Biochemist: A lone tryptophan sits among aspartates and glutamates at this site on a DUF6630 family protein from uncultured Apibacter sp.

The target is: MEKYINIARKIVTNPDDLKQIRSELNYTYTNPDKFIENNERELNKENDLLWFILVDFLIDKHYAFEVDWKATIAEIESELDVLLDKHNLSFSFDLDQDTDELDAGEILAFINPLLKRTINYVLVNLDIDSDSYVTVIVTKNDLSDLEHLDKRITVY

The starting minibinder is: MTTEEQIQRLYGRLSAERKRYKAEGDDEALAVVESLLDELRDLRRRWRRSGYSPAAEAALLAFIRRHG

Predicted starting complex, target first:
């Protein structure tokens, strides 16, 4: 339980959202069958349900975005704009290379050095073992702490 | 053309229109395009979360036909 709350603290900036994720984690822990039954994802008790409620909460509150591995630069830019707006950040970029043959994770990896250099933030993957990439943004200072919390947290 | 390819073509067009209207200062056209991008994002998320269900796909494809 505490691991997931500590991850949320590194990503979520609104105190009311932090209270809400704590409540939703507790509900999911005590009511796993109801969580599975009501979730749009095809989950079962073998899955880490707390990981999925954390990820889905972050997406629903715009602290994360999820893109298919086939997503192109246009979709990624659109999602990144929403994420940046949530954190009151401004960032624009122009990739000099053709991205047509790159998957979404490779595109995100090319964006990361530009983001780090200009605003000191890092794009980080939350792995859900899916054909998609879930992405959050954190400061460079928070990155090391965040990565140590769970092996499903990796930098692009 | 697959559903995913249709999604990406619409994103490409809407993204280009967004950049153009922003540069032109056409705030009304910009707001319309940003609303369309928001709806496309929501429909795509629902399709994925439903396990790519035919019902969610049909809604997404209908939106693409209207705006593609």
């Amino acid at each position: 339980m505490e691991k997931y709350i500590n991850i949320a603290r590194k990503i979520v900036t609104n105190p009311d959202d932090l209270k809400q994720i704590r409540s939703e984690l507790n509900y999911t822990y005590t009511n796993p069958d109801k969580f599975i039954e009501n979730n749009e994802r095809e989950l079962n008790k073998e899955n880490d349900l707390l990981w999925f409620i954390l990820v889905d909460f972050l997406i629903d509150k715009h602290y994360a975005f999820e893109v298919d591995w086939k997503a192109t630069i246009a979709e990624i830019e659109s999602e990144l704009d929403v994420l940046l707006d949530k954190h009151n950040l401004s960032f624009s970029f122009d990739l000099d290379q053709d991205t047509d043959e790159l998957d979404a994770g490779e595109i995100l990896a090319f964006i990361n050095p530009l983001l780090k250099r200009t605003i000191n933030y890092v794009l980080v993957n939350l792995d859900i073992d899916s054909d998609s990439y879930v992405t959050v943004i954190v400061t460079k200072n928070d990155l090391s702490d965040l990565e140590h919390l769970d092996k499903r947290i990796t930098v692009y | 053309m697959t559903t995913e390819e249709q999604i990406q073509r619409l994103y490409g067009r809407l993204s280009a229109e967004r950049k153009r209207y922003k540069a032109e200062g056409d705030d009304e056209a910009l707001a319309v395009v940003e609303s369309l991008l928001d709806e496309l994002r929501d429909l795509r998320r629902r399709w994925r979360r439903s396990g790519y269900s035919p019902a969610a796909e049909a809604a997404l494809l209908a939106f693409i036909r209207r705006h593609g």

What kind of evidence do we have?

Structural biologist: Every structure and every effect on binding here is computed, not measured. Each variant is compared with the template, the best design so far.

Biochemist: What does Q8H/G12V do in the binder's first helix?

Structural biologist: Q8 hydrogen-bonds to target T72 and E75, while G12 grazes target A74. The pair is predicted to impair binding. No reliable pose emerges; lost hydrogen bonds or crowding by valine could be responsible.

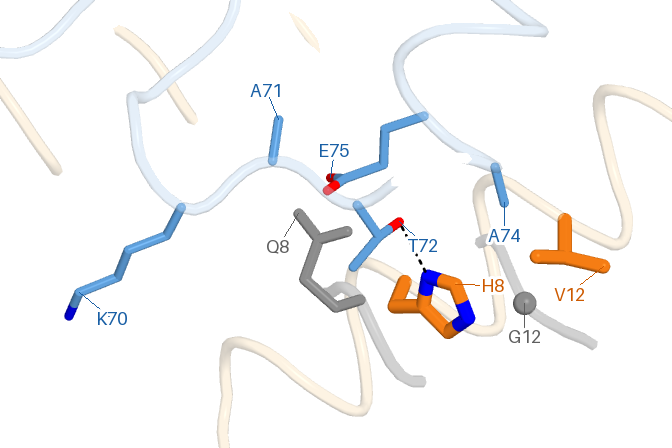
Q8H/G12V near target T72, A74 and E75, with old side chains gray, new ones orange and target residues blue. Each close-up shows one of several predicted models, with close polar atoms joined by dashes; the text goes by what most predictions agree on, which may be fewer bonds.

Biochemist: And R46A, in the second helix?

Structural biologist: R46 only brushes target E40. Alanine is predicted to impair binding and leaves the pose uncertain, which so faint a contact hardly explains.

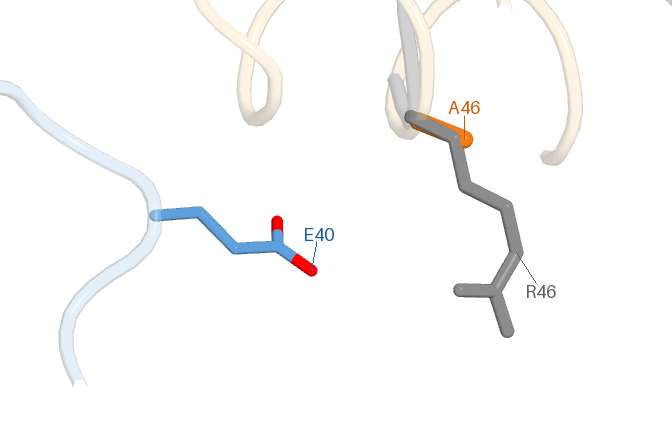
R46A near target E40, laid onto the template's pose.

Biochemist: What about reversing a charge with R44D?

Structural biologist: R44 forms a salt bridge with target E75. The reversal is predicted to impair binding. The placement is unresolved, but aspartate plausibly repels that glutamate.

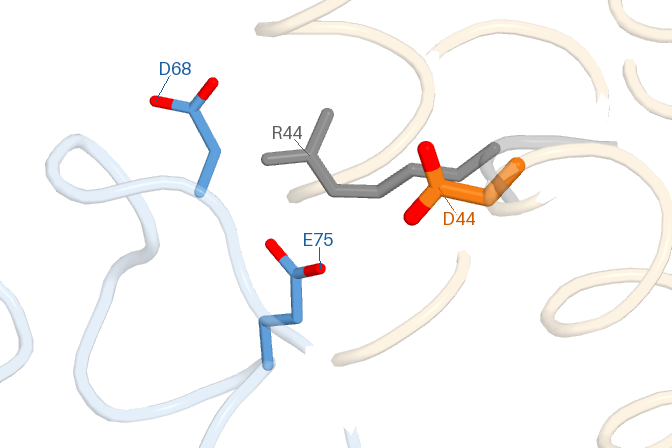
R44D beside target D68 and E75.

Biochemist: R44Q/R46D/Y52D?

Structural biologist: Besides those two arginines, this replaces Y52, a loop residue hydrogen-bonded to target D68 and D131. The set is predicted to impair binding severely. There is no dependable pose, though adding negative charge against an acidic surface is a likely cost.

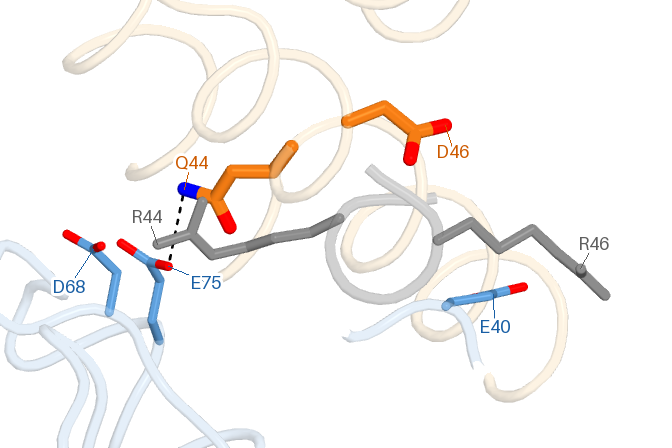
R44Q and R46D with target E40, D68 and E75.

Biochemist: How do the aromatics of S15F/R49Y fare?

Structural biologist: S15 skims target A74 and E77; R49 lies against target E40 and pairs with D56, near the like-charged R41. The mutations are predicted to impair binding greatly. With no trustworthy pose, I cannot separate added bulk from the lost salt bridge.

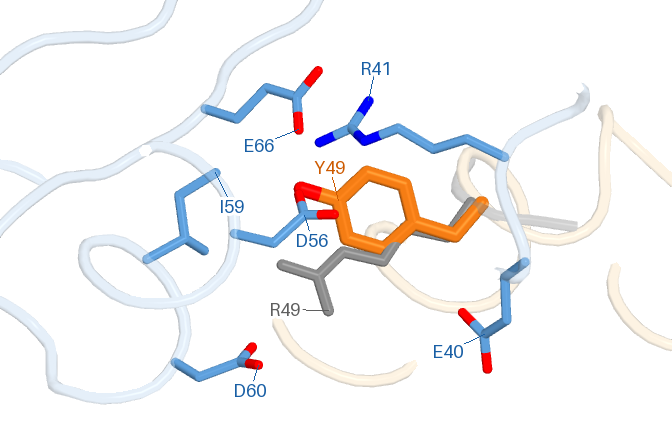
R49Y near target E40, R41 and D56, laid onto the template's pose.

Biochemist: And Q8I/Y52N?

Structural biologist: Q8 hydrogen-bonds to target T72 and E75, Y52 to target D68 and D131. This variant is predicted to impair binding sharply. Its pose is doubtful, but isoleucine's side chain cannot hydrogen-bond, and asparagine may be too short to stand in for tyrosine.

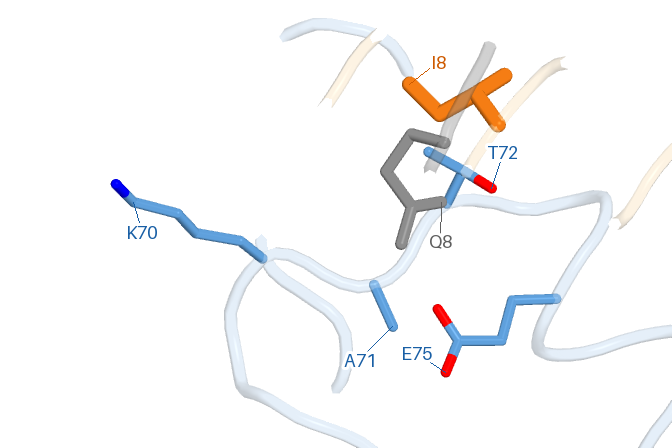
Q8I beside target A71, T72 and E75.

Biochemist: What happens with K19A/L37H/R49K?

Structural biologist: K19 and R49 form salt bridges with target E77 and D56 respectively, and L37 just reaches target S78. Together the mutations are predicted to impair binding. No clear arrangement appears; losing the K19 charge is one possible cause.

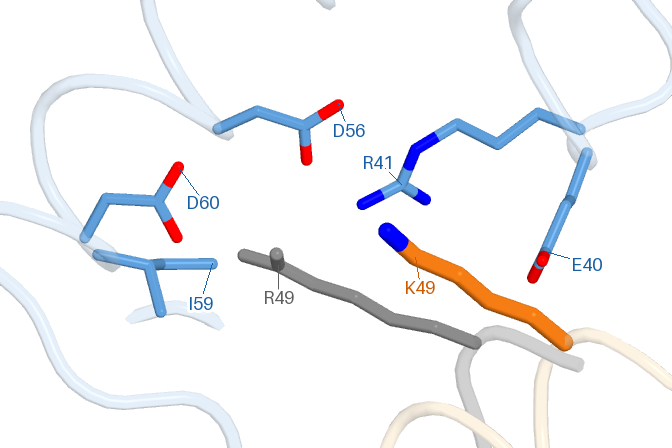
R49K near target E40, R41 and D56.

Biochemist: R18W/Y52L?

Structural biologist: R18 pairs with target D81, and Y52 bonds to target D68 and D131. The combination is predicted to impair binding heavily. The model settles on no firm pose, perhaps because both replacements give up polar links to aspartates.

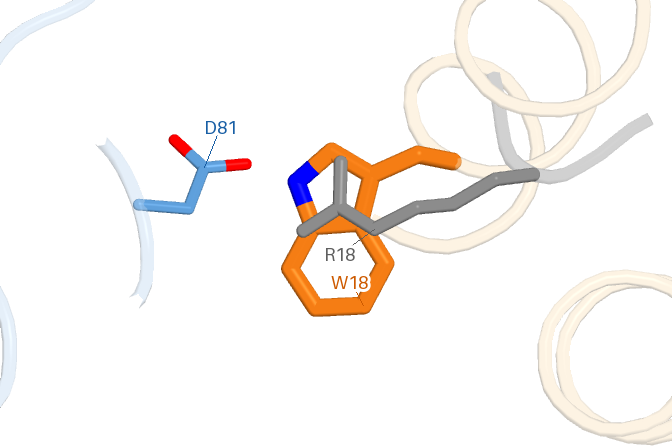
R18W near target D81, laid onto the template's pose.

Biochemist: What does E4F do?

Structural biologist: E4 rests on target K70, close to the like charges of target D68 and E75. Phenylalanine is predicted to impair binding. The pose is uncertain, and the contacts offer no explanation, since a repulsion should have been relieved.

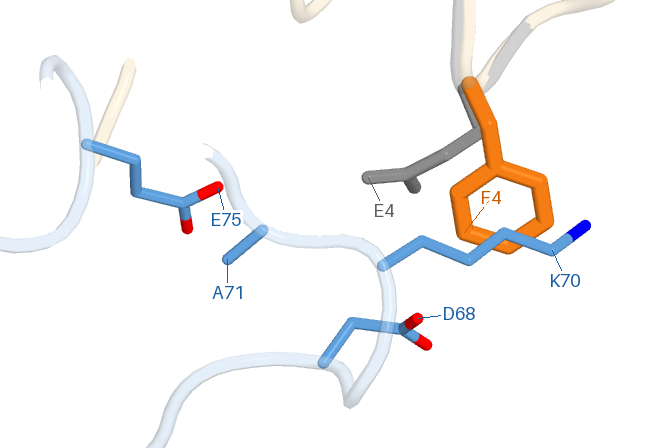
E4F near target D68, K70 and E75, laid onto the template's pose.

Biochemist: And E4Q/A55E?

Structural biologist: E4 has those same neighbors, while A55, in the third helix, has no lasting target contact. The pair is predicted to impair binding markedly. It yields no convincing pose, and neither mutation can be singled out.

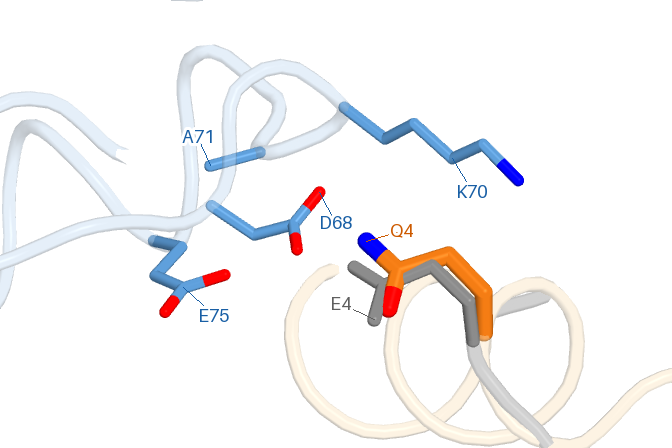
E4Q near target D68, K70 and E75, laid onto the template's pose.

Biochemist: What about R44V?

Structural biologist: R44 lies against target E75 in a salt bridge. Valine is predicted to leave binding about unchanged, so the starting design remains the template. V44 scarcely reaches E75, and binder R18 loses target D81, but binder K19 takes up that aspartate and binder R48 leans on target D68. Such shifts may compensate.

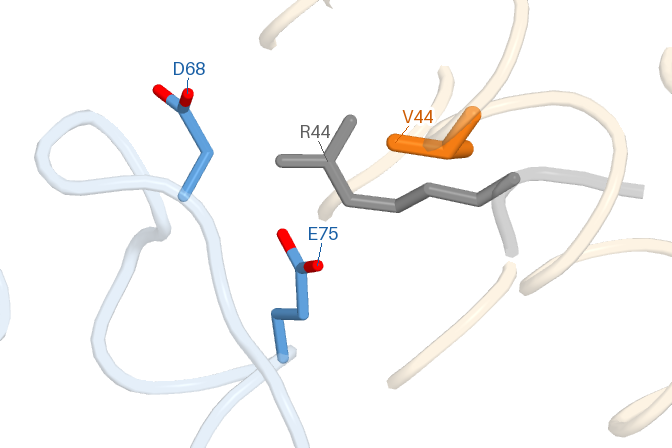
R44V beside target D68 and E75.

Biochemist: How does E4F/D42R/R48Q turn out?

Structural biologist: E4 touches target K70, D42 has no stable partner, and R48 forms a salt bridge and a backbone hydrogen bond with target E66. The trio is predicted to improve binding and becomes the template. F4 keeps the K70 contact without the repulsion, Q48 meets target D68 and hydrogen-bonds to S132, and R42 remains unpartnered. Binder I7 also settles against target E75. Since E4F alone was unfavorable, the gain seems to need one or both companions, perhaps through a better fit or a more positive overall charge.

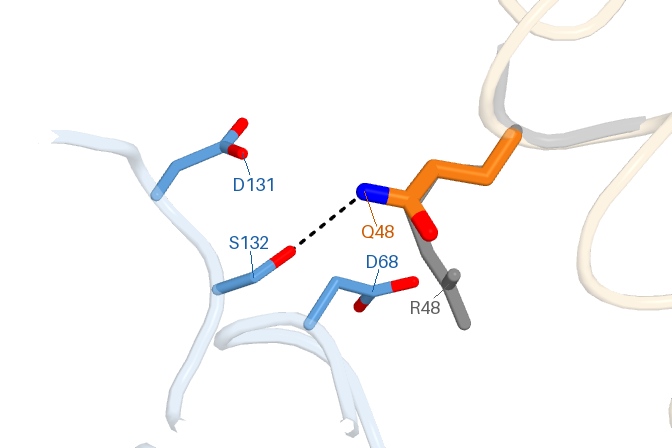
R48Q with target D68, D131 and S132, the old binder laid onto the new pose.

Biochemist: And Q8D/G68Q?

Structural biologist: Q8 now nestles against target T72 and A74; G68, at the binder's end, has no persistent contact. This pair is predicted to improve binding and is carried forward. D8 hydrogen-bonds to target T72 and the A74 backbone, while Q68 stays unengaged. The aspartate may cap the start of the target helix, where backbone amides are exposed, although its effect is not isolated.

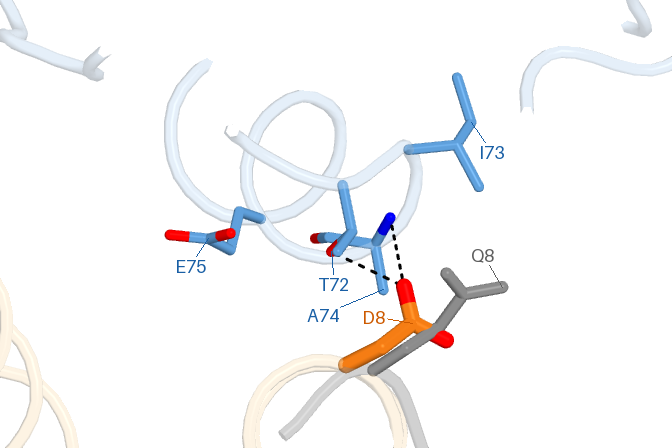
Q8D beside target T72, I73, A74 and E75.

Biochemist: What about I7L/S15G?

Structural biologist: I7 sits on target E75; S15 touches target S78 and hydrogen-bonds to D81. The mutations are predicted to impair binding. L7 keeps its contact, but G15 loses the hydrogen bond and barely meets S78. Glycine, which also tends to loosen helices, is the likelier cause.

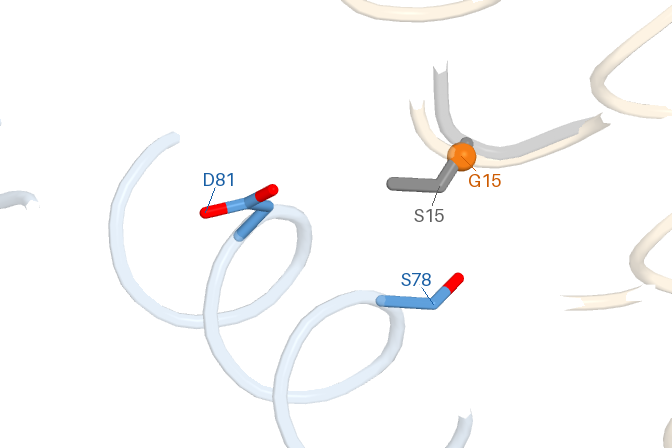
S15G near target S78 and D81.

Biochemist: R46H?

Structural biologist: In this template R46 has no regular target partner. Histidine is predicted to make essentially no difference to binding and is not kept. It has no partner either, which probably explains the tolerance.

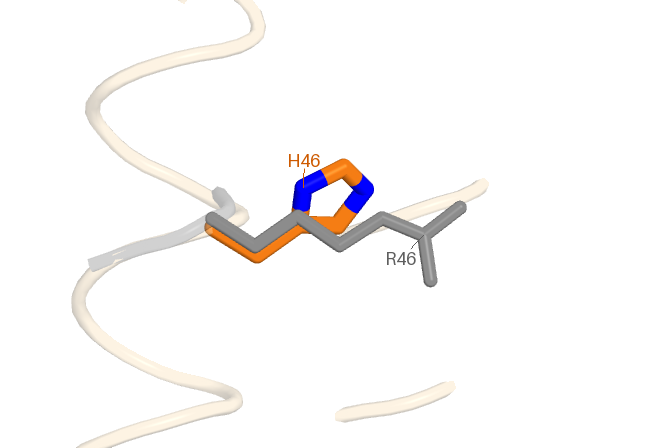
R46H, with no target residue close enough to draw.

Biochemist: And R44K?

Structural biologist: R44 now bridges both target D68 and E75. Lysine is predicted to impair binding substantially. K44 holds only E75, and hydrogen bonds from binder D8 to target A74 and binder S15 to target D81 disappear. Arginine's broad guanidinium may be needed to span both acids in this pose; valine was tolerated in a template that lacked the double bridge.

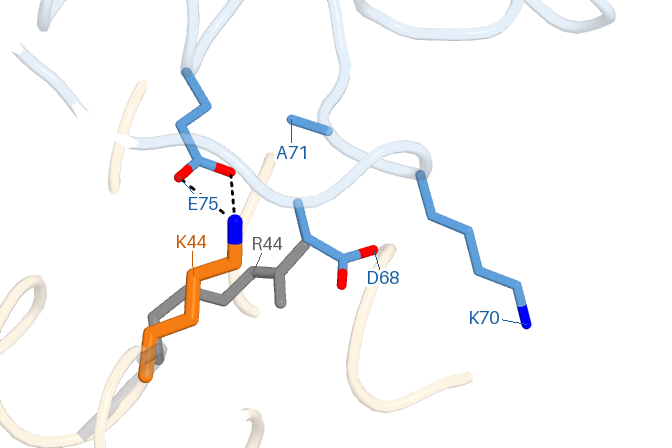
R44K near target D68 and E75.

Biochemist: What does R18K/D38N/R45K do?

Structural biologist: R18 lies on target V82 and pairs with D85, D38 has no consistent contact, and R45 pairs with target E66. The set is predicted to impair binding strongly. No credible pose results; the shorter lysines may miss their partners, but the three effects cannot be separated.

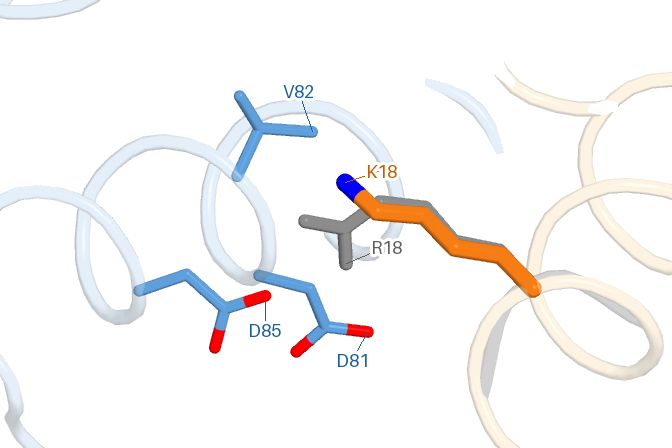
R18K near target D81, V82 and D85, laid onto the template's pose.

Biochemist: And R45F?

Structural biologist: R45 makes that salt bridge with E66, on a target strand. Phenylalanine is predicted to improve binding greatly and is adopted. F45 packs against E66, binder R44 gains packing on target D68, and binder Q48 adds a hydrogen bond to the target D131 backbone. The ring probably covers the glutamate's nonpolar stem and helps seat its neighbors.

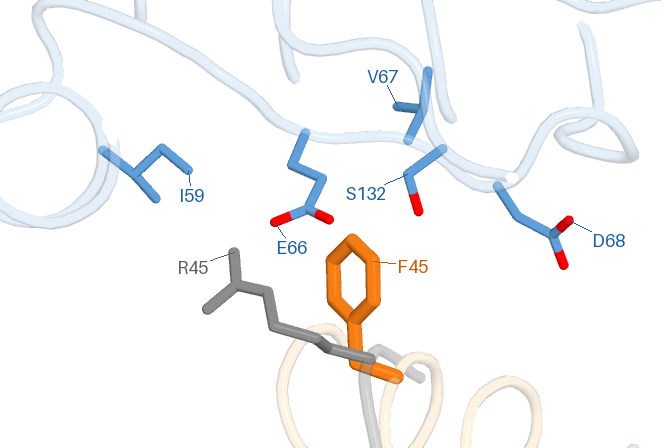
R45F with target I59, E66, V67 and D68.

Biochemist: Which design comes out best overall?

Structural biologist: That one, carrying E4F/Q8D/D42R/R45F/R48Q/G68Q. It has a confidently modelled interface and is predicted to bind far better than the start.

Its sequence is: MTTFEQIDRLYGRLSAERKRYKAEGDDEALAVVESLLDELRRLRFRWQRSGYSPAAEAALLAFIRRHQ

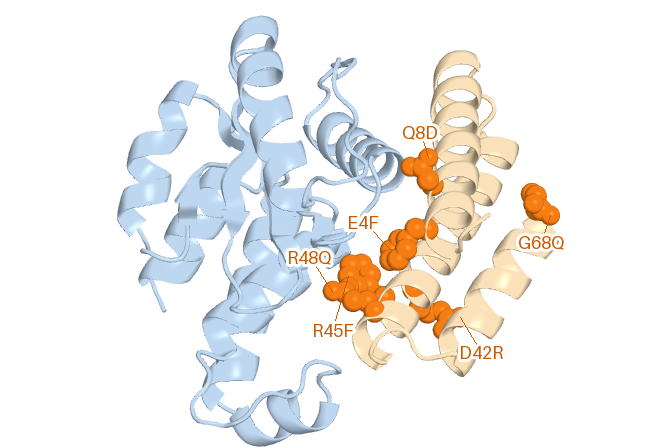
The final complex, with the target pale blue, the binder pale orange and side chains that differ from the start as orange spheres.

Biochemist: So what does this target want from a binder?

Structural biologist: The predictions favor well-placed positive charges combined with close packing. Binder R44 spans target D68 and E75, while binder R18, K19, R41 and R49 meet target D85, D81, E79 and E40/E66 respectively. Not every acid needs a charged partner opposite it: at binder position 45, an aromatic ring on target E66 is clearly preferred to arginine.

Along the target helix, the favored design uses binder I7 and Y11 for packing and the short polar D8 and S15 for hydrogen bonds. Binder F4, Q48 and Y52 cover the region around target K70, D68 and D131, though F4 appears only in a favorable combination and is unfavorable alone in the starting design.

The predictions argue against aspartate or lysine at binder position 44. Glycine at 15 and replacements for R18 or Y52 also look risky, with the caution that each was tried only alongside other mutations.